Side-chain replacements in a minibinder for a quinolone resistance protein

The target is the quinolone resistance protein of Lactococcus lactis subsp. cremoris.

Target sequence: MQDVQFTENLLTYANFSGSTLKAVRFLENEAKETFFTACNFKNVELLKNQLEAANFWETVLSGIDFSTNQFERMEVTPQLAKNMKISLSQAPFFTSLFGIEII

Starting binder sequence: PPRTTKIEYRAEDDDGVPVRRRLTIVREDDGRVDAVVEQRGEDEEDFVEIDSFEDVDESRPELREALGDDQPDLVNVLVAQLRRA

Predicted starting complex, target first:
Amino acid sequence: MQDVQFTENLLTYANFSGSTLKAVRFLENEAKETFFTACNFKNVELLKNQLEAANFWETVLSGIDFSTNQFERMEVTPQLAKNMKISLSQAPFFTSLFGIEII
Amino acid sequence: PPRTTKIEYRAEDDDGVPVRRRLTIVREDDGRVDAVVEQRGEDEEDFVEIDSFEDVDESRPELREALGDDQPDLVNVLVAQLRRA
């Protein structure tokens, strides 16, 4: 899909897996448990979404800014999460992926 | 939960000129799904309704036509969402 914006949608359990998303924007969606597995992201923006437990397994997330979204946990492939941009409050989940405990 | 789906996408008008479209899908309390297609030029700010559909389901060719041939993955996502609503 190309040049699409999803605004204020209920995307719970929606399945984007295996899709190529070019110039796609997700704005203020309820995207809990949404499937983004094995996607090809080309200029994807995720702004102010609820992403709790969203599944990005096998999707390259480099350069994507997650800082305005809400989640405590997501499914990500650690090697493909390199250069993600996050807020400080989101860091505990990512440190746990590498077996790092914050005290 | 929200009963409205709203998606903006790129399309072409009847003259082949690039435009922006907005599909709004509303699920009513009785389970009926209605859809509205709005359009604006790329340089314009306001959307204008160009089409509407009552009692839409996933097999409706009007929905596929509104999204255009260039968005097959978008159609598949919308069909799956309609089935679960």
């Amino acid at each position: 899909m190309q040049d699409v914006q999803f605004t204020e949608n209920l995307l719970t359990y929606a399945n984007f897996s295996g899709s190529t998303l070019k110039a796609v924007r997700f704005l203020e969606n309820e995207a809990k448990e949404t499937f983004f597995t094995a996607c090809n992201f080309k200029n994807v923006e995720l702004l102010k979404n609820q992403l709790e437990a969203a599944n990005f397994w096998e999707t390259v997330l480099s350069g994507i800014d997650f800082s305005t979204n809400q989640f405590e946990r997501m499914e990500v492939t650690p090697q493909l999460a390199k250069n993600m941009k996050i807020s400080l409050s989101q860091a505990p989940f990512f440190t746990s992926l590498f077996g790092i405990e914050i005290i | 939960p929200p009963r409205t789906t709203k998606i903006e996408y790129r399309a072409e008008d009847d003259d082949g000129v690039p435009v922006r479209r907005r599909l709004t899908i509303v699920r009513e309390d009785d389970g009926r799904v209605d859809a509205v297609v709005e359009q604006r030029g790329e340089d314009e700010e306001d959307f204008v309704e160009i089409d509407s559909f009552e009692d839409v389901d996933e097999s409706r060719p009007e929905l596929r036509e509104a999204l255009g041939d260039d968005q097959p993955d978008l159609v598949n996502v919308l069909v799956a969402q309609l089935r679960r609503a």

All structures and binding outcomes described here are computational predictions, and none has been measured.

The starting binder serves as the first template, and with E8L/Q81R its predicted binding is reduced. Binder E8, on the first strand, pairs its backbone with target Q5, while Q81, on the second helix, hydrogen-bonds to the backbone of target L10. The variant cannot be placed reliably, so its contacts offer no explanation, and the template stands.

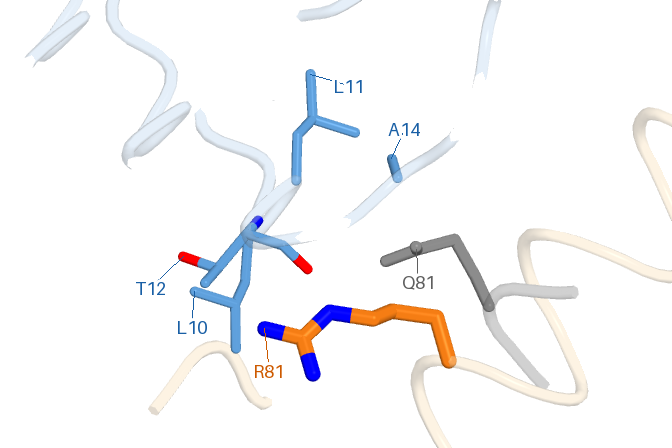
Q81R near target L10, L11, T12 and A14, with the variant laid onto the earlier pose, the old side chain gray, the new one orange and target residues blue. These views use one predicted model apiece and draw its polar contacts as dashes; the discussion ignores those that don't recur across predictions.

With T5I/P72T/V77I, the modelled interaction gets much stronger. Binder T5 only grazes target N9, whereas I5 rests against target F6, plausibly a better match of nonpolar surfaces. Binder residue 77 moves from target F16 to S19, and loop residue 72 has no steady partner in either form. The binder shifts, bringing its P2 to target A14 and its I7 and Q71 to target V4, while giving up backbone pairing with target T7 and side-chain contacts with target D3. The three replacements share the credit and enter the template together.

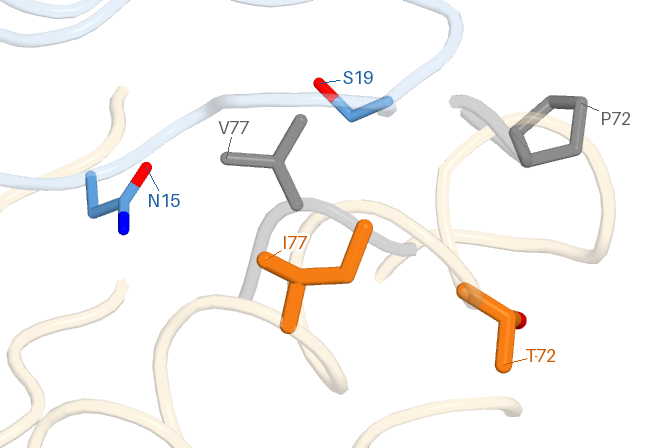
V77I and P72T with target N15 and S19, the old binder laid onto the new pose.

K6I/L78F is predicted to destabilize the complex greatly. In the template, the backbone of K6 bonds to target N9, and helix residue L78 lies against target F6 and F16. A ring might crowd that aromatic pair, but the variant has no dependable pose to show it. Neither replacement is kept.

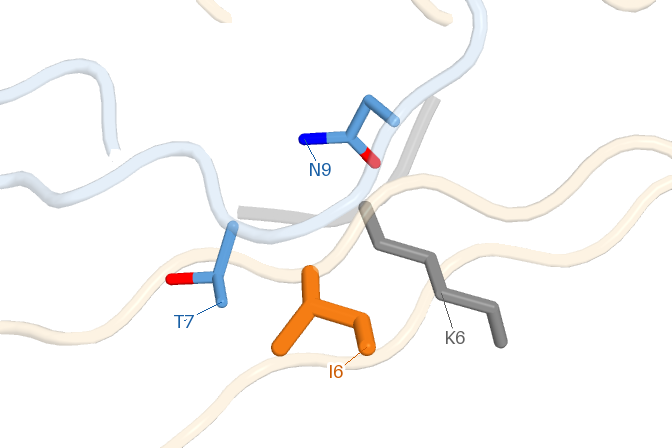
K6I beside target T7 and N9.

The next step, I5N/E8H, weakens predicted binding and is dropped. Binder H8 preserves the backbone pairing with target Q5, but N5 leaves target F6 for N9. The binder gains contacts with the target's first three residues, while its P2, L78's neighbour I77, and I7 lose target A14, S19 and V4, respectively. Removing nonpolar cover from target F6 is a likely cost.

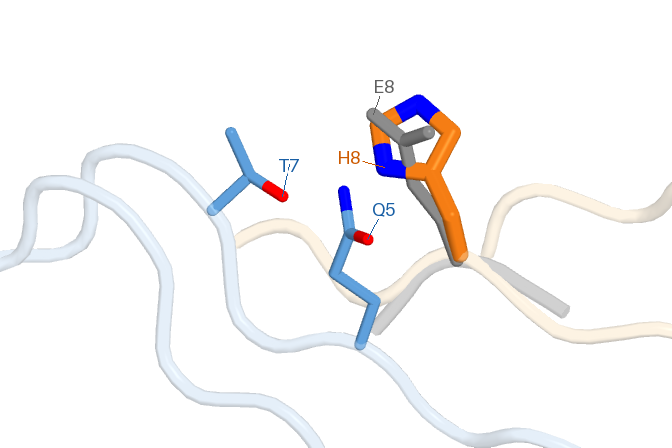
E8H beside target Q5 and T7.

Predicted binding is much weaker with I5L/Q71D/Q81L, and the template is retained. All three original side chains have partners: binder I5 meets target F6, Q71 meets target V4 and the K22 backbone, and Q81 meets target A14 and N15. Without a trustworthy model of the variant complex, the loss cannot be traced to any one of them.

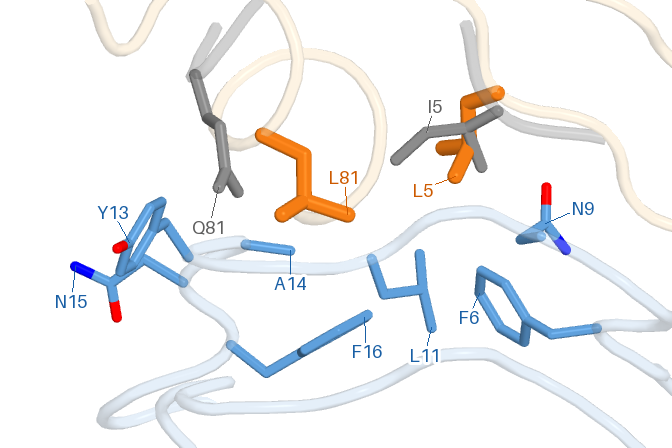
Q81L and I5L near target F6, L11, A14 and N15, the variant laid onto the earlier pose.

Q71R/L78F sharply reduces predicted binding and is set aside. Binder R71 keeps target V4 and trades the hydrogen bond to target K22 for one to Q2. Binder F78 reaches target A14 as well as F6 and F16, but its helix neighbours I77 and Q81 lose target S19 and A14, respectively. The larger ring may disturb the seating of the helix.

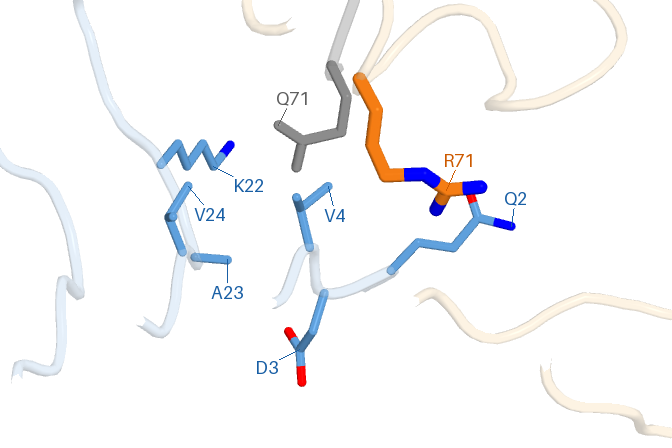
Q71R with target Q2, V4 and K22.

With I7L/I77V, predicted binding is improved, and this variant becomes the template. Binder L7 touches target V4 and F6 just as isoleucine does, and the smaller V77 only brushes target N15 and S19. Binder R10 gains backbone pairing with target D3. These modest changes of shape may let the strand settle better, though neither is tested alone.

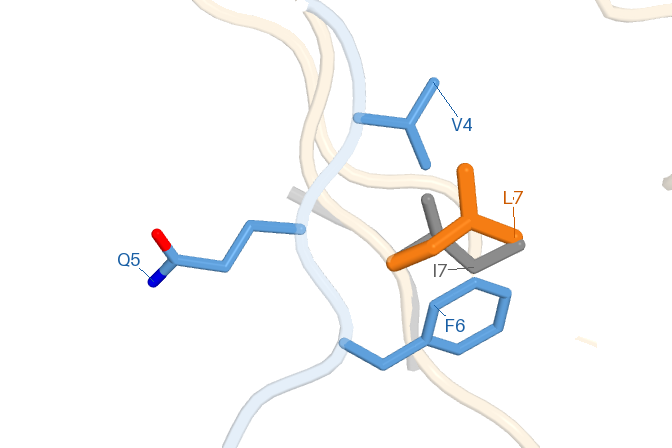
I7L against target V4, Q5 and F6.

The modelled interaction gets far weaker with K6E/L74K, which is discarded. Besides reversing the charge beside target N9, this step puts a charge at binder position 74, where leucine nestles among target F6, F16 and L21. Burying lysine there would probably be costly, although no reliable pose is available as evidence.

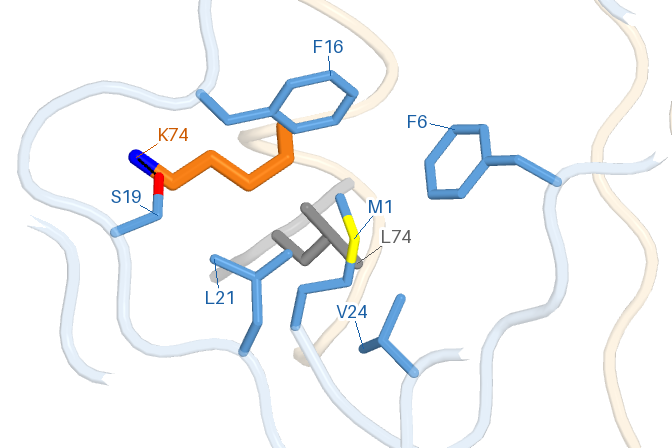
L74K among target F6, F16 and L21.

I5H/L7V/L74W is predicted to destabilize the complex severely and is not carried forward. Binder H5 turns from target F6 to hydrogen-bond with N9, the shorter V7 loses target V4, and W74 exchanges target F16 and L21 for M1 and V4. The pose shifts, and binder L78 also loses target F16. New contacts apparently fail to repay the disruption of the nonpolar cluster.

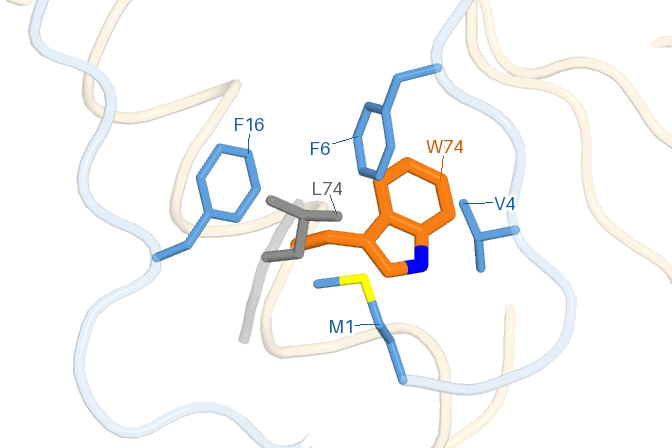
L74W with target M1, V4, F6 and F16, the old binder laid onto the new pose.

For I5E/L7M, predicted binding is greatly reduced, leaving the template as it is. Binder M7 retains target V4 and F6, but E5 abandons that ring for a hydrogen bond to the target L10 backbone. As the binder moves, its P2, L78 and Q81 lose interactions. The charged residue at position 5 seems the likelier cause.

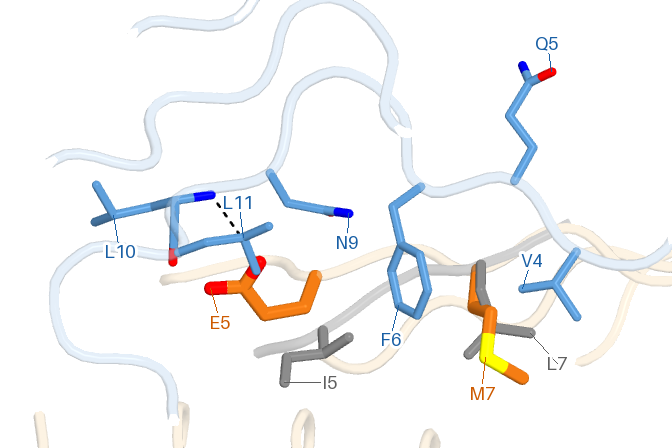
L7M and I5E with target V4, F6 and L10.

L78F/Q81L makes the modelled interaction much weaker and is not adopted. Binder F78 adds target L11 to its partners, while L81 lies against target Y13 and A14 and cannot supply glutamine's hydrogen bond to the target N15 backbone. Binder P2 loses target A14, and R10 loses its pairing with target D3, suggesting that these helix changes also unsettle the strand.

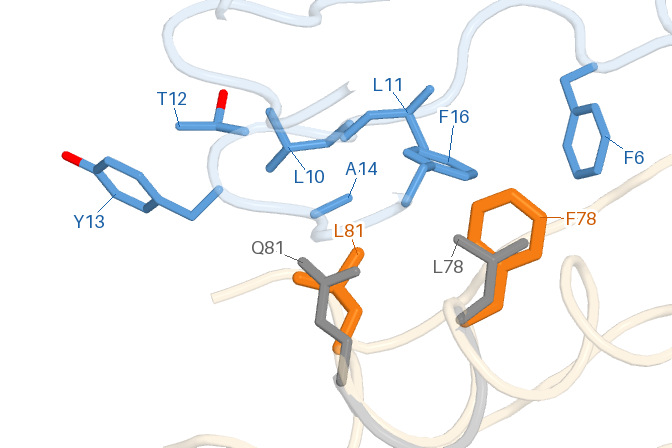
Q81L and L78F with target F6, L11, Y13, A14 and F16, the old binder laid onto the new pose.

After P2F/K6N, predicted binding is far weaker, so the template stays. Locally little seems amiss: binder F2 touches target L11 as well as A14, and N6 keeps the backbone bond to target N9. Farther away, binder R10 loses its pairing with target D3 and Q81 loses target A14, but the contacts do not clearly account for so large a drop.

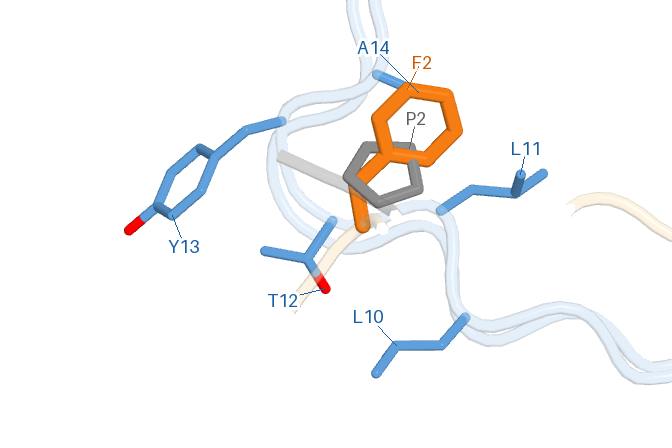
P2F beside target residues L10 through A14.

L74F/L78M reduces predicted binding and is left behind. Binder F74 keeps target F6 and gains V4 but releases F16 and L21, while binder M78 holds target F16 and loses F6. Both replacements are nonpolar, which suggests that shape matters on this helix face along with hydrophobicity.

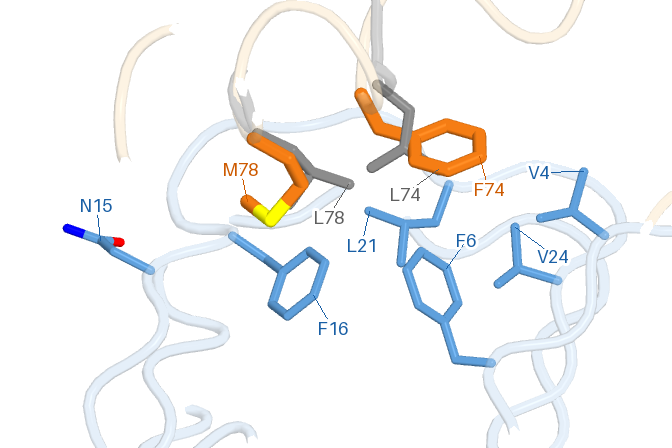
L74F and L78M with target V4, F6, F16 and L21.

With I5H/L7K, the modelled interaction weakens greatly, and the template is unchanged. Binder I5 and L7 together cover target F6, with L7 also reaching target V4. Polar and charged groups presumably suit this patch poorly, though the variant's placement is too uncertain to inspect.

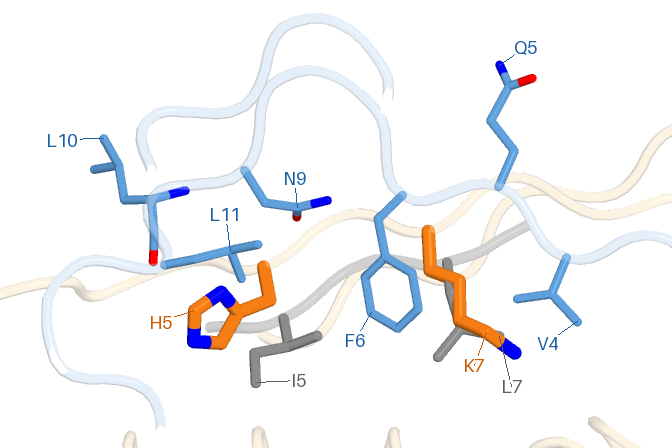
L7K and I5H near target V4, F6 and N9.

P2S/Y9R is predicted to destabilize the complex markedly and is dropped. Binder S2 swaps proline's contact with target A14 for a hydrogen bond to the target L10 backbone. Binder R9 engages target D3 and V4, which tyrosine only skims, and forms a salt bridge with the aspartate. These added polar contacts do not explain the result; the cost of shedding water or losing proline's rigidity may outweigh them.

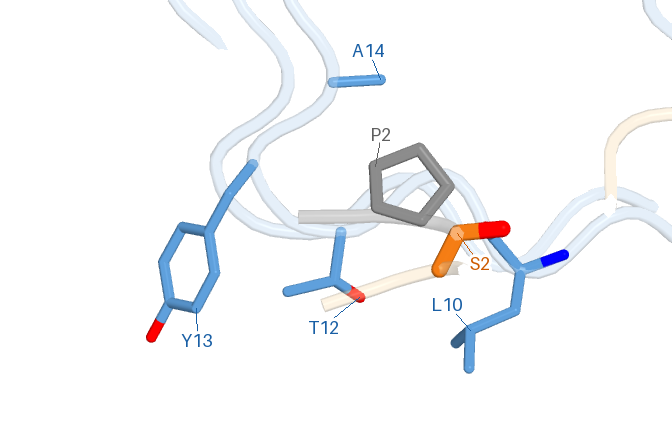
P2S with target L10, T12, Y13 and A14.

Predicted binding is stronger with Q71P/Q81M, and both replacements join the template. Binder P71 gives up target V4 and finds no lasting partner. Binder M81 loses the hydrogen bond to target N15 but stays against A14 and N15 and extends to F16, perhaps because its flexible, unbranched chain can reach the ring. Elsewhere, binder P1, I5 and Y9 gain target Y13, L11 and M1, respectively, although L74 loses target F16 and L21 and R10 loses its backbone pairing with target D3. Either replacement could be responsible for the gain.

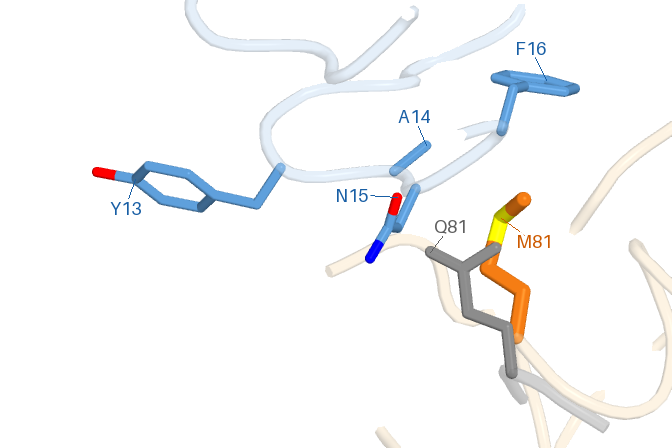
Q81M with target Y13, A14, N15 and F16.

I5Q/R10K strongly reduces predicted binding and is not kept. In the template, I5 contacts target F6 and L11, and R10 pairs with the target Q2 backbone and forms a salt bridge with target D3. Lysine preserves the charge, whereas glutamine makes a nonpolar site polar, but no credible pose emerges to separate their effects.

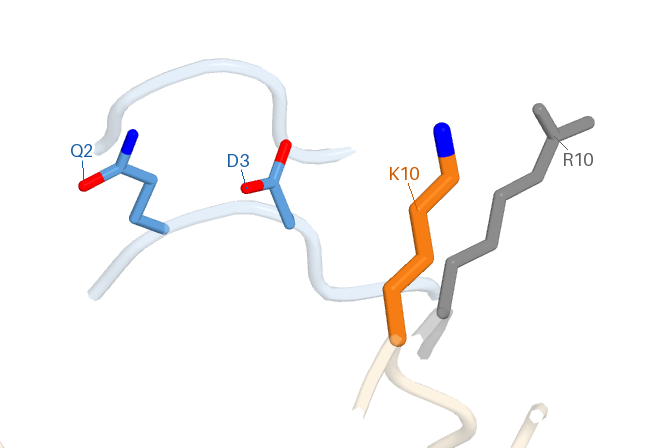
R10K beside target Q2 and D3.

The best design overall carries T5I/I7L/Q71P/P72T/Q81M, with position 77 back at its original valine. Its interface is modelled with confidence, and its predicted binding is much stronger than that of the starting binder.

Final binder sequence: PPRTIKLEYRAEDDDGVPVRRRLTIVREDDGRVDAVVEQRGEDEEDFVEIDSFEDVDESRPELREALGDDPTDLVNVLVAMLRRA

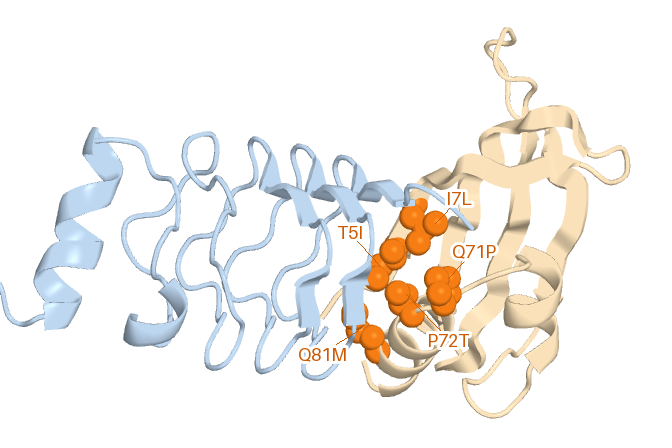
The whole final complex, with the target pale blue, the binder pale orange and side chains that differ from the start as orange spheres.

The predictions favor a binder that pairs a strand with the target's N-terminal segment and covers the nonpolar surface around target V4, F6, L11 and F16. On the binder strand, K6, E8 and R10 supply backbone hydrogen bonds, R10 adds a salt bridge to target D3, and isoleucine at 5 and leucine at 7 provide aliphatic cover. On the binder helix, the favored set is leucine at 74 and 78, a small valine at 77 and methionine at 81. At the edges, binder P1 and P2 meet target Y13 and A14, while binder Y9, L67, D69, D70 and V75 gather around target M1.

Because replacements always come in groups, preferences at single positions remain inferences. With that caution, the predictions disfavor polar or charged side chains at binder positions 5 and 7, lysine at 74, aromatic rings at 74 or 78, leucine or arginine at 81, and the replacements tried for P2 and K6. They favor a close aliphatic fit around target F6 over extra bulk or extra hydrogen bonds.